Scientist: The target is an Hpt domain-containing protein from Oscillibacter sp., possibly just one domain of it, and the binder is a nanobody.

Target sequence: MTLDQFYRAVGGTAAEAAPRLGGADHALRFLRLFPLDDSFPQLSEALGRGDVQTAFRAAHTLKGVAANLGLERLRALASDMTECLRRGDLSGAQARLAETETAYRRVLAALEELK

Starting nanobody: EVQLVESGGGLVQPGGSLRLSCAASGRTFSTKAMGWFRQAPGKGRELVASILVIDDYTYYPDSVEGRFTISRDNAKRMVYLQMNSLRAEDTAVYYCAASRTFPLPAGENYWGQGTQVTVSS

Co-folded model of the target and the binder:
């Protein structure tokens, strides 16, 4: 899977993301580090125990990392959760978790195929 | 929750060198990326060097590649910018930055107060 194919699979554009990341080689390096980011696992765990403040920080971090890497689908979902949690709407954030997890796992799967 | 304090700026002739230092304190354990931005008069802040905390992977834009080197001393909670072969267009306020995200974003960073670097003959 090429960088262009990767971004098409996860809902981004290589032409928009790669220049911001310093070109294709740097973009590949940063993308391969995404599985080491623990913000989605932290978000899921915090929502499971009702910890709104920890969930907010995790969602906000996930949004930021996704934005930096050009993961537009994941960024948008994390942004919606961040805004729910900003206003204390725990149930609104919990309702969005399944779709956010699907997008997150799609990114991880695509990264395994990225050359 | 992260405080950053820059030092090492000053006046230098073209072709000269400076080493900037950034001392980090506070809740630094959550930081994923650190780096240096600069802001020339009338311009926005631009990234000049970044380093990832996990593996010290570095990035430089073309304008400083080969002239600037970022490094860290994790035990001292320090980040350094070695600037060589300085040019007039390197004149700017240099800001240390830190983020909980990676790579280092253009905004939403913890910022230091800045240190002036002036390259003039």
């Amino acid at each position: 899977m090429t960088l262009d194919q990767f971004y098409r699979a996860v809902g981004g554009t290589a032409a928009e993301a790669a220049p911001r990341l310093g070109g294709a080689d740097h973009a590949l390096r940063f993308l391969r580090l995404f599985p080491l980011d623990d913000s989605f696992p932290q978000l899921s765990e915090a929502l499971g125990r009702g910890d709104v403040q920890t969930a907010f920080r995790a969602a906000h971090t996930l949004k930021g990392v996704a934005a930096n890497l050009g993961l537009e689908r994941l960024r948008a979902l994390a942004s919606d959760m961040t805004e729910c949690l900003r206003r204390g709407d725990l149930s609104g954030a919990q309702a969005r978790l399944a779709e956010t997890e699907t997008a997150y796992r799609r990114v991880l799967a695509a990264l395994e195929e990225l050359k | 929750e992260v405080q950053l304090v820059e030092s090492g700026g000053g006046l230098v002739q073209p072709g000269g060198s400076l080493r900037l230092s950034c001392a980090a304190s506070g809740r630094t354990f959550s930081t994923k990326a650190m780096g240096w931005f600069r802001q020339a008069p009338g311009k926005g802040r631009e990234l000049v060097a970044s380093i990832l905390v996990i593996d010290d992977y570095t990035y430089y834009p073309d304008s400083v590649e080969g002239r600037f080197t970022i490094s860290r001393d994790n035990a001292k909670r320090m980040v350094y910018l070695q600037m060589n072969s300085l040019r007039a267009e390197d004149t700017a306020v240099y800001y240390c930055a830190a983020s909980r995200t990676f790579p280092l974003p253009a905004g939403e960073n913890y910022w230091g107060q800045g240190t002036q670097v002036t390259v003039s003959s």

Where does the nanobody sit?

Colleague: On a mostly helical surface, where target residues L21, F30, L33, F34, L36, V65 and L69 lie among polar ones such as H26, R29, D37 and N68. The nanobody reaches it with CDR2 and CDR3. Numbering is sequential along each chain, with no antibody scheme. Every structure and outcome here is a computed prediction, and no binding has been measured.

Scientist: Each variant is compared with the best design so far. In CDR2, L52 rests on target F30. Does L52H make the association less stable?

Colleague: No, it is predicted to become more stable, so H52 is carried forward. The histidine lies against target L33 instead. Its flat ring may suit this spot, but the contacts alone don't explain the gain.

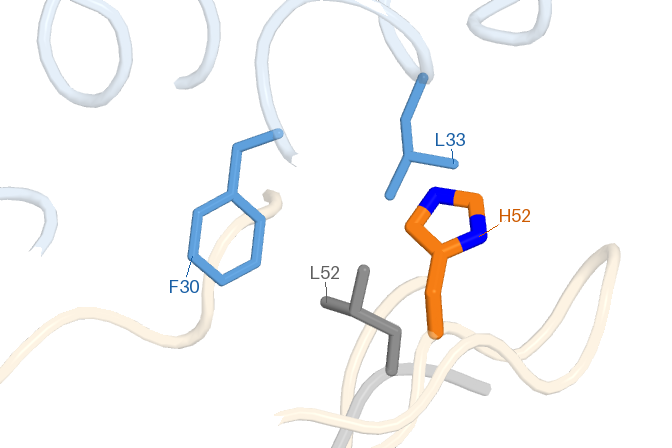
L52H beside target F30 and L33, with the old side chain gray, the new one orange and target residues blue. The close-ups each come from a single predicted structure, whose polar contacts are dashed; the text goes by what most predictions agree on, which may be fewer bonds.

Scientist: Y57, also in CDR2, lies across target R29, F30 and L33. Is binding diminished in the Y57D variant?

Colleague: Yes, predicted binding is diminished, and Y57 stays. The aspartate forms a salt bridge with R29, and the backbone of binder T58 hydrogen-bonds to that arginine. These apparently cannot repay the lost packing on F30 and L33. Binder P103 also loses touch with target L69.

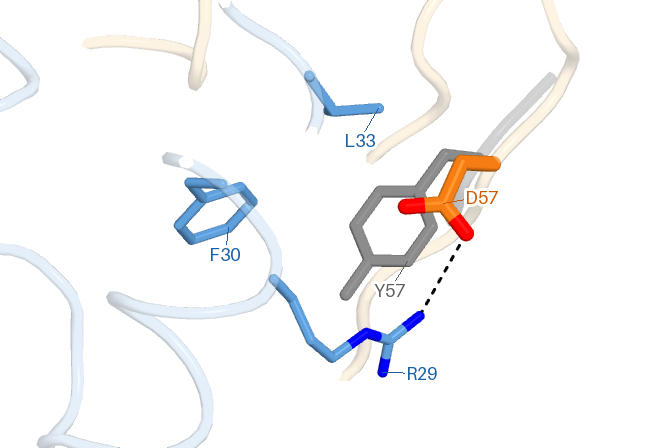
Y57D with target R29, F30 and L33.

Scientist: In CDR3, T101 sits against target G64 and V65 and hydrogen-bonds to N68. What's the verdict on T101N?

Colleague: Unfavourable, with much weaker predicted binding. The model cannot place this variant reliably, so there are no new contacts to interpret. Threonine's compact, branched shape may matter against the helix.

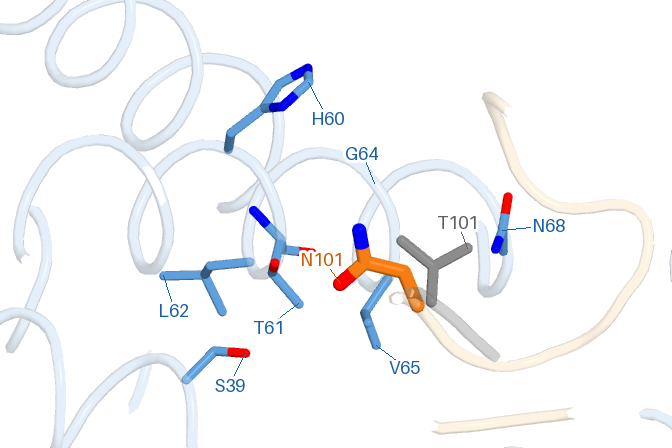
T101N laid onto the earlier design's pose, near target T61, G64, V65 and N68.

Scientist: From that same threonine, in what direction, if any, would T101Q move binding?

Colleague: Downward, in the prediction. Glutamine keeps G64 and the N68 hydrogen bond but leaves V65. Binder Y57 gains a hydrogen bond to target H26, while binder K32 loses its salt bridge to target D37. Bonding to N68 seems insufficient without threonine's fit, and T101 remains.

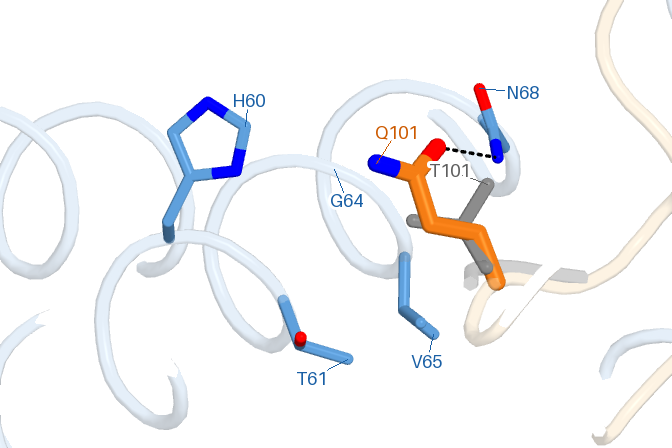
T101Q with target G64, V65 and N68.

Scientist: Y59 in CDR2 leans on target H26 and F30. So if I introduce Y59H, does binding go down?

Colleague: No, it is expected to hold steady. Histidine touches the same residues, suggesting that either ring serves. With no clear gain, Y59 is kept.

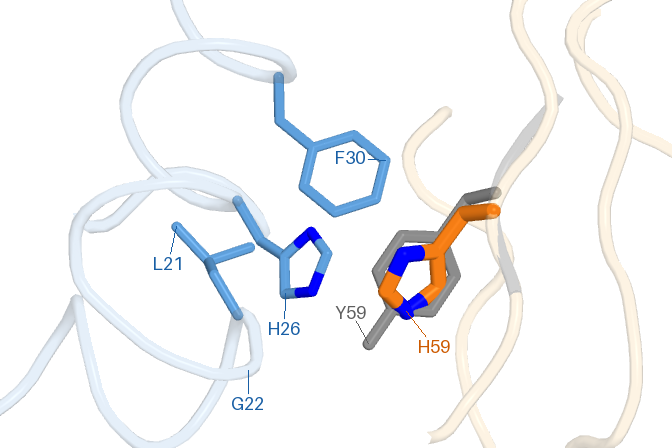
Y59H with target H26 and F30.

Scientist: Back to Y57, on target R29, F30 and L33. Does Y57L make the association less stable?

Colleague: Yes, the modelled association becomes less stable. Leucine holds F30 and L33 but no longer reaches R29. Being hydrophobic is apparently not enough here, so the tyrosine stays.

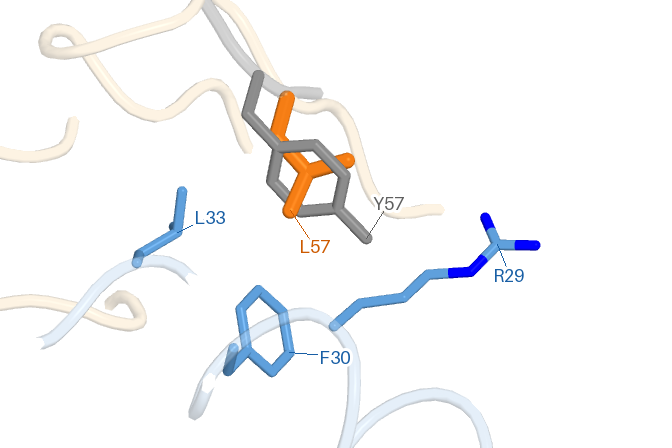
Y57L with target R29, F30 and L33.

Scientist: F102 in CDR3 nestles among target L33, F34, D37, V65 and L69, with its backbone hydrogen-bonded to N68. Is binding diminished in the F102W variant?

Colleague: No; predicted binding is greatly enhanced, and W102 joins H52 in the best design so far. Tryptophan keeps those contacts, extends to F30 and hydrogen-bonds to D37. The larger ring probably fills the hydrophobic hollow better, while its NH offers aspartate a donor that phenylalanine lacks. Binder I54 now touches D37 too. The gain comes even though binder K32 loses salt bridges to target D37 and D38, and H52 leaves L33.

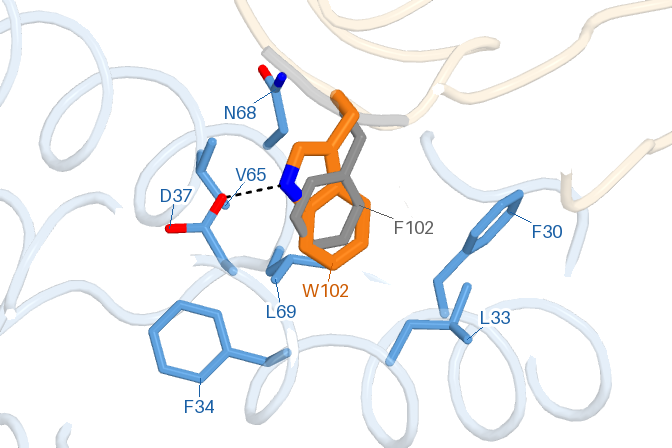
F102W among target F30, L33, F34, D37, V65, N68 and L69.

Scientist: With W102 beside it, T101 touches target G64 and hydrogen-bonds to N68. What's the verdict on T101N in this setting?

Colleague: Unfavourable again: computed binding is far weaker, and threonine is retained. Asparagine still touches G64 but makes no hydrogen bond to N68, and binder D55 settles against target L36. Threonine probably supplies both the fit and a well-placed hydroxyl, which neither amide fully reproduces.

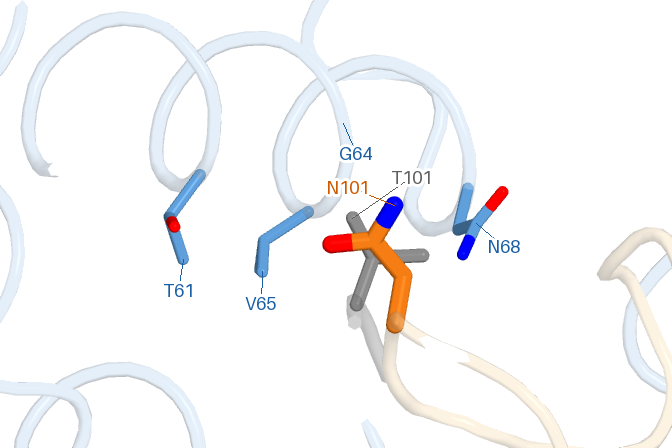
T101N with target T61, G64, V65 and N68.

Scientist: P103 in CDR3 is tucked against target L21, F30 and L69. Which way, if any, would P103S move binding?

Colleague: Sharply downward, by prediction, with no trustworthy placement of the nanobody. Serine gives up both proline's nonpolar ring and its backbone restraint, and either loss could matter.

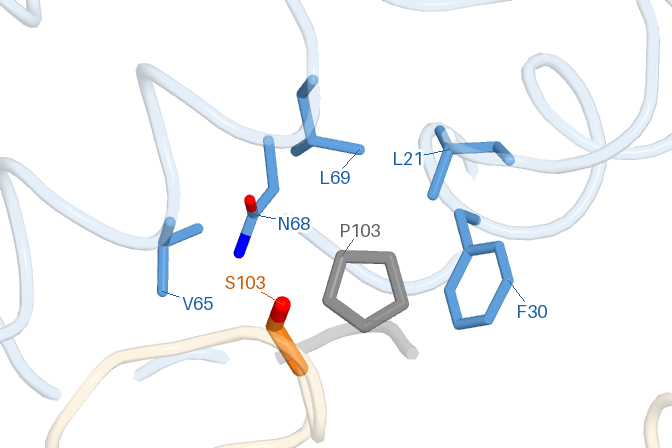
P103S with target L21, F30 and L69.

Scientist: And if I introduce P103L against that same patch, does binding go down?

Colleague: Yes, predicted binding drops steeply, and the binding geometry is again uncertain. Leucine is nonpolar, so I infer that proline's shape or rigidity is what counts. P103 stays.

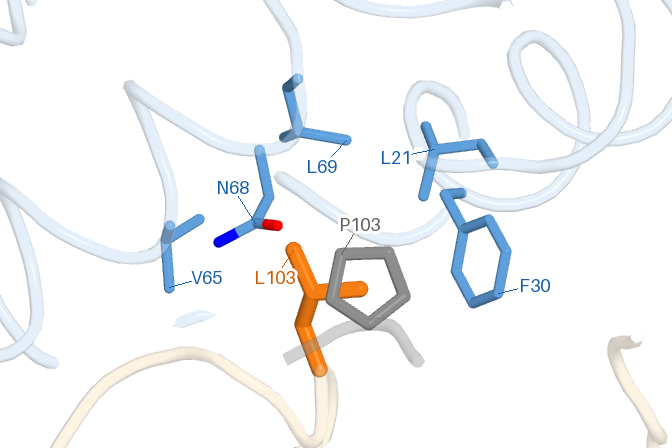
P103L with target L21, F30 and L69.

Scientist: H52 now rests on target F30. Does H52N make the association less stable?

Colleague: Yes, it is computed to be less stable, so histidine remains. Asparagine only grazes F30 and L33. Binder D55 picks up L33, but I54 loses target D37. The small amide probably covers this surface less well than a ring.

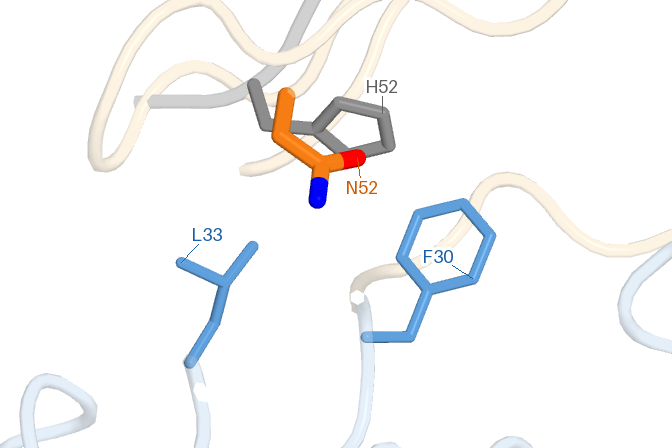
H52N with target F30 and L33.

Scientist: D55 in CDR2 just brushes target L33 and L36. Is binding diminished in the D55M variant?

Colleague: Yes, greatly diminished in the model, and D55 is kept. Methionine does settle onto both leucines, and binder K32 regains its salt bridge to target D38. However, neighbouring I54 comes away from target L36 and D37. The new packing may come at that neighbour's expense, or aspartate may help shape the loop.

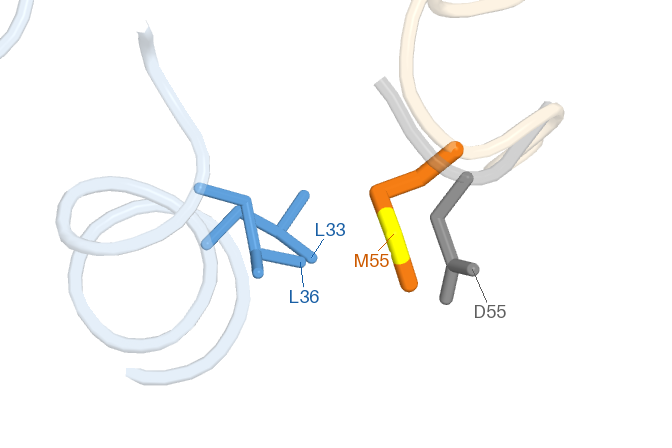
D55M with target L33 and L36.

Scientist: P105 in CDR3 touches target L21. What's the verdict on P105V?

Colleague: Favourable: predicted binding improves, and V105 is carried forward. Valine lies against target R20 and N68 instead, and binder D55 gains contact with target L36. Removing this proline may let the loop settle more comfortably along the edge of the site.

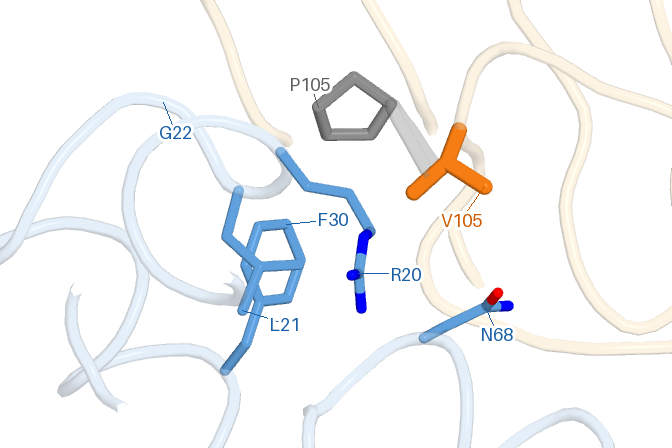
P105V with target R20, L21 and N68.

Scientist: In that design, P103 meets target L21, F30 and L69, and its backbone hydrogen-bonds to N68. In what direction, if any, would P103F move binding?

Colleague: Far downward, the prediction says, and it yields no dependable arrangement of the complex. Small polar, aliphatic and aromatic replacements all fare badly, which suggests that proline holds the loop in shape beside W102. It stays.

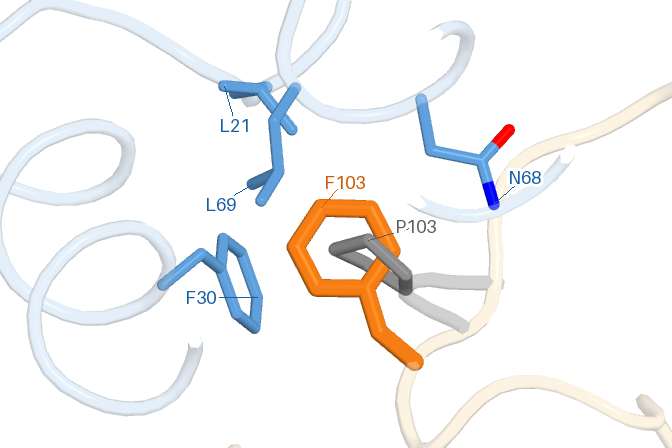
P103F with target L21, F30, N68 and L69.

Scientist: Y57 still spans target R29, F30 and L33. So if I introduce Y57F, does binding go down?

Colleague: Yes, modelled binding drops, and tyrosine is retained. Phenylalanine touches the same residues, so the contacts don't explain it. The missing hydroxyl presumably contributes, although it has no identified bonding partner in this design.

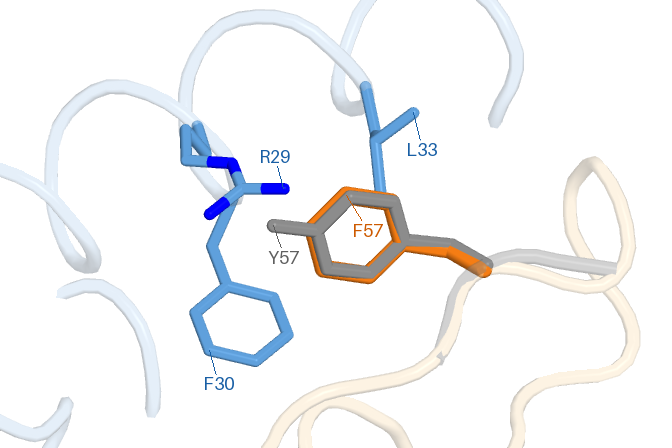
Y57F with target R29, F30 and L33.

Scientist: R100 in CDR3 only skims target T61. Does R100Q make the association less stable?

Colleague: No, predicted stability is about the same, and the change is not adopted. Glutamine also just skims T61, while binder D55 adds contact with target L33. Position 100 is probably too peripheral for this swap to matter.

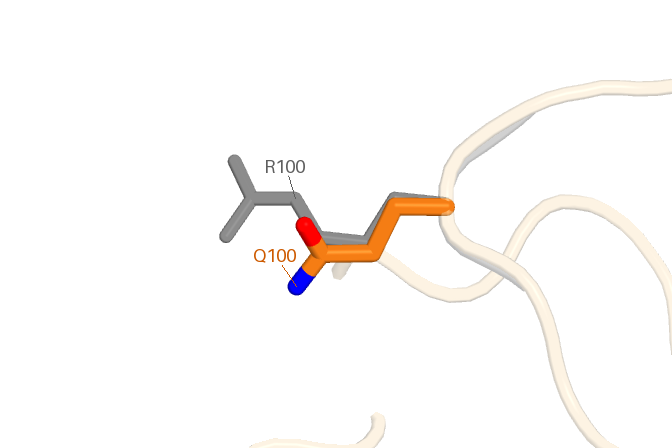
R100Q, with no target residue close enough to be drawn.

Scientist: Which design is best overall?

Colleague: L52H+F102W+P105V, which has a confidently modelled interface and is predicted to bind far better than the starting nanobody.

Final sequence: EVQLVESGGGLVQPGGSLRLSCAASGRTFSTKAMGWFRQAPGKGRELVASIHVIDDYTYYPDSVEGRFTISRDNAKRMVYLQMNSLRAEDTAVYYCAASRTWPLVAGENYWGQGTQVTVSS

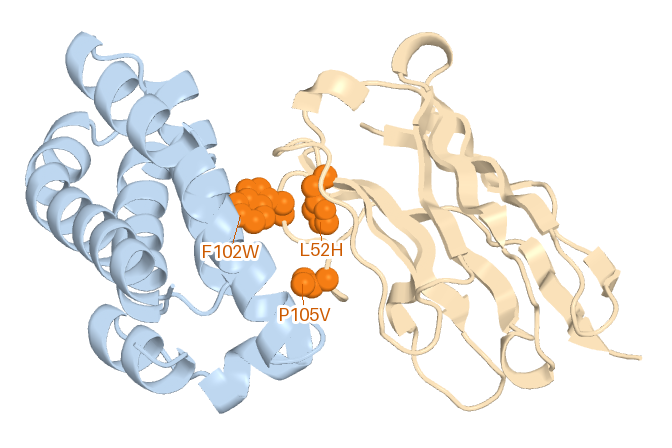
The whole final complex, with the target pale blue, the binder pale orange and side chains that differ from the start as orange spheres.

Scientist: What does this target want from a binder?

Colleague: The predictions favour a closely fitted CDR3. Tryptophan at 102 fills the hydrophobic hollow and hydrogen-bonds to target D37. Threonine at 101 and proline at 103 flank it, and this stretch hydrogen-bonds to target N68 through the threonine and the backbone. Valine is preferred to proline at 105.

In CDR2, they favour histidine at 52 and tyrosine at 57 over the target's F30 region, with I54 against target L33, L36 and D37, and aspartate next to it at 55. Position 59 accepts tyrosine or histidine, and 100 accepts arginine or glutamine.

They argue against amides at 52 or 101, replacing P103, methionine at 55, and trading Y57 for a salt bridge or a purely hydrophobic side chain.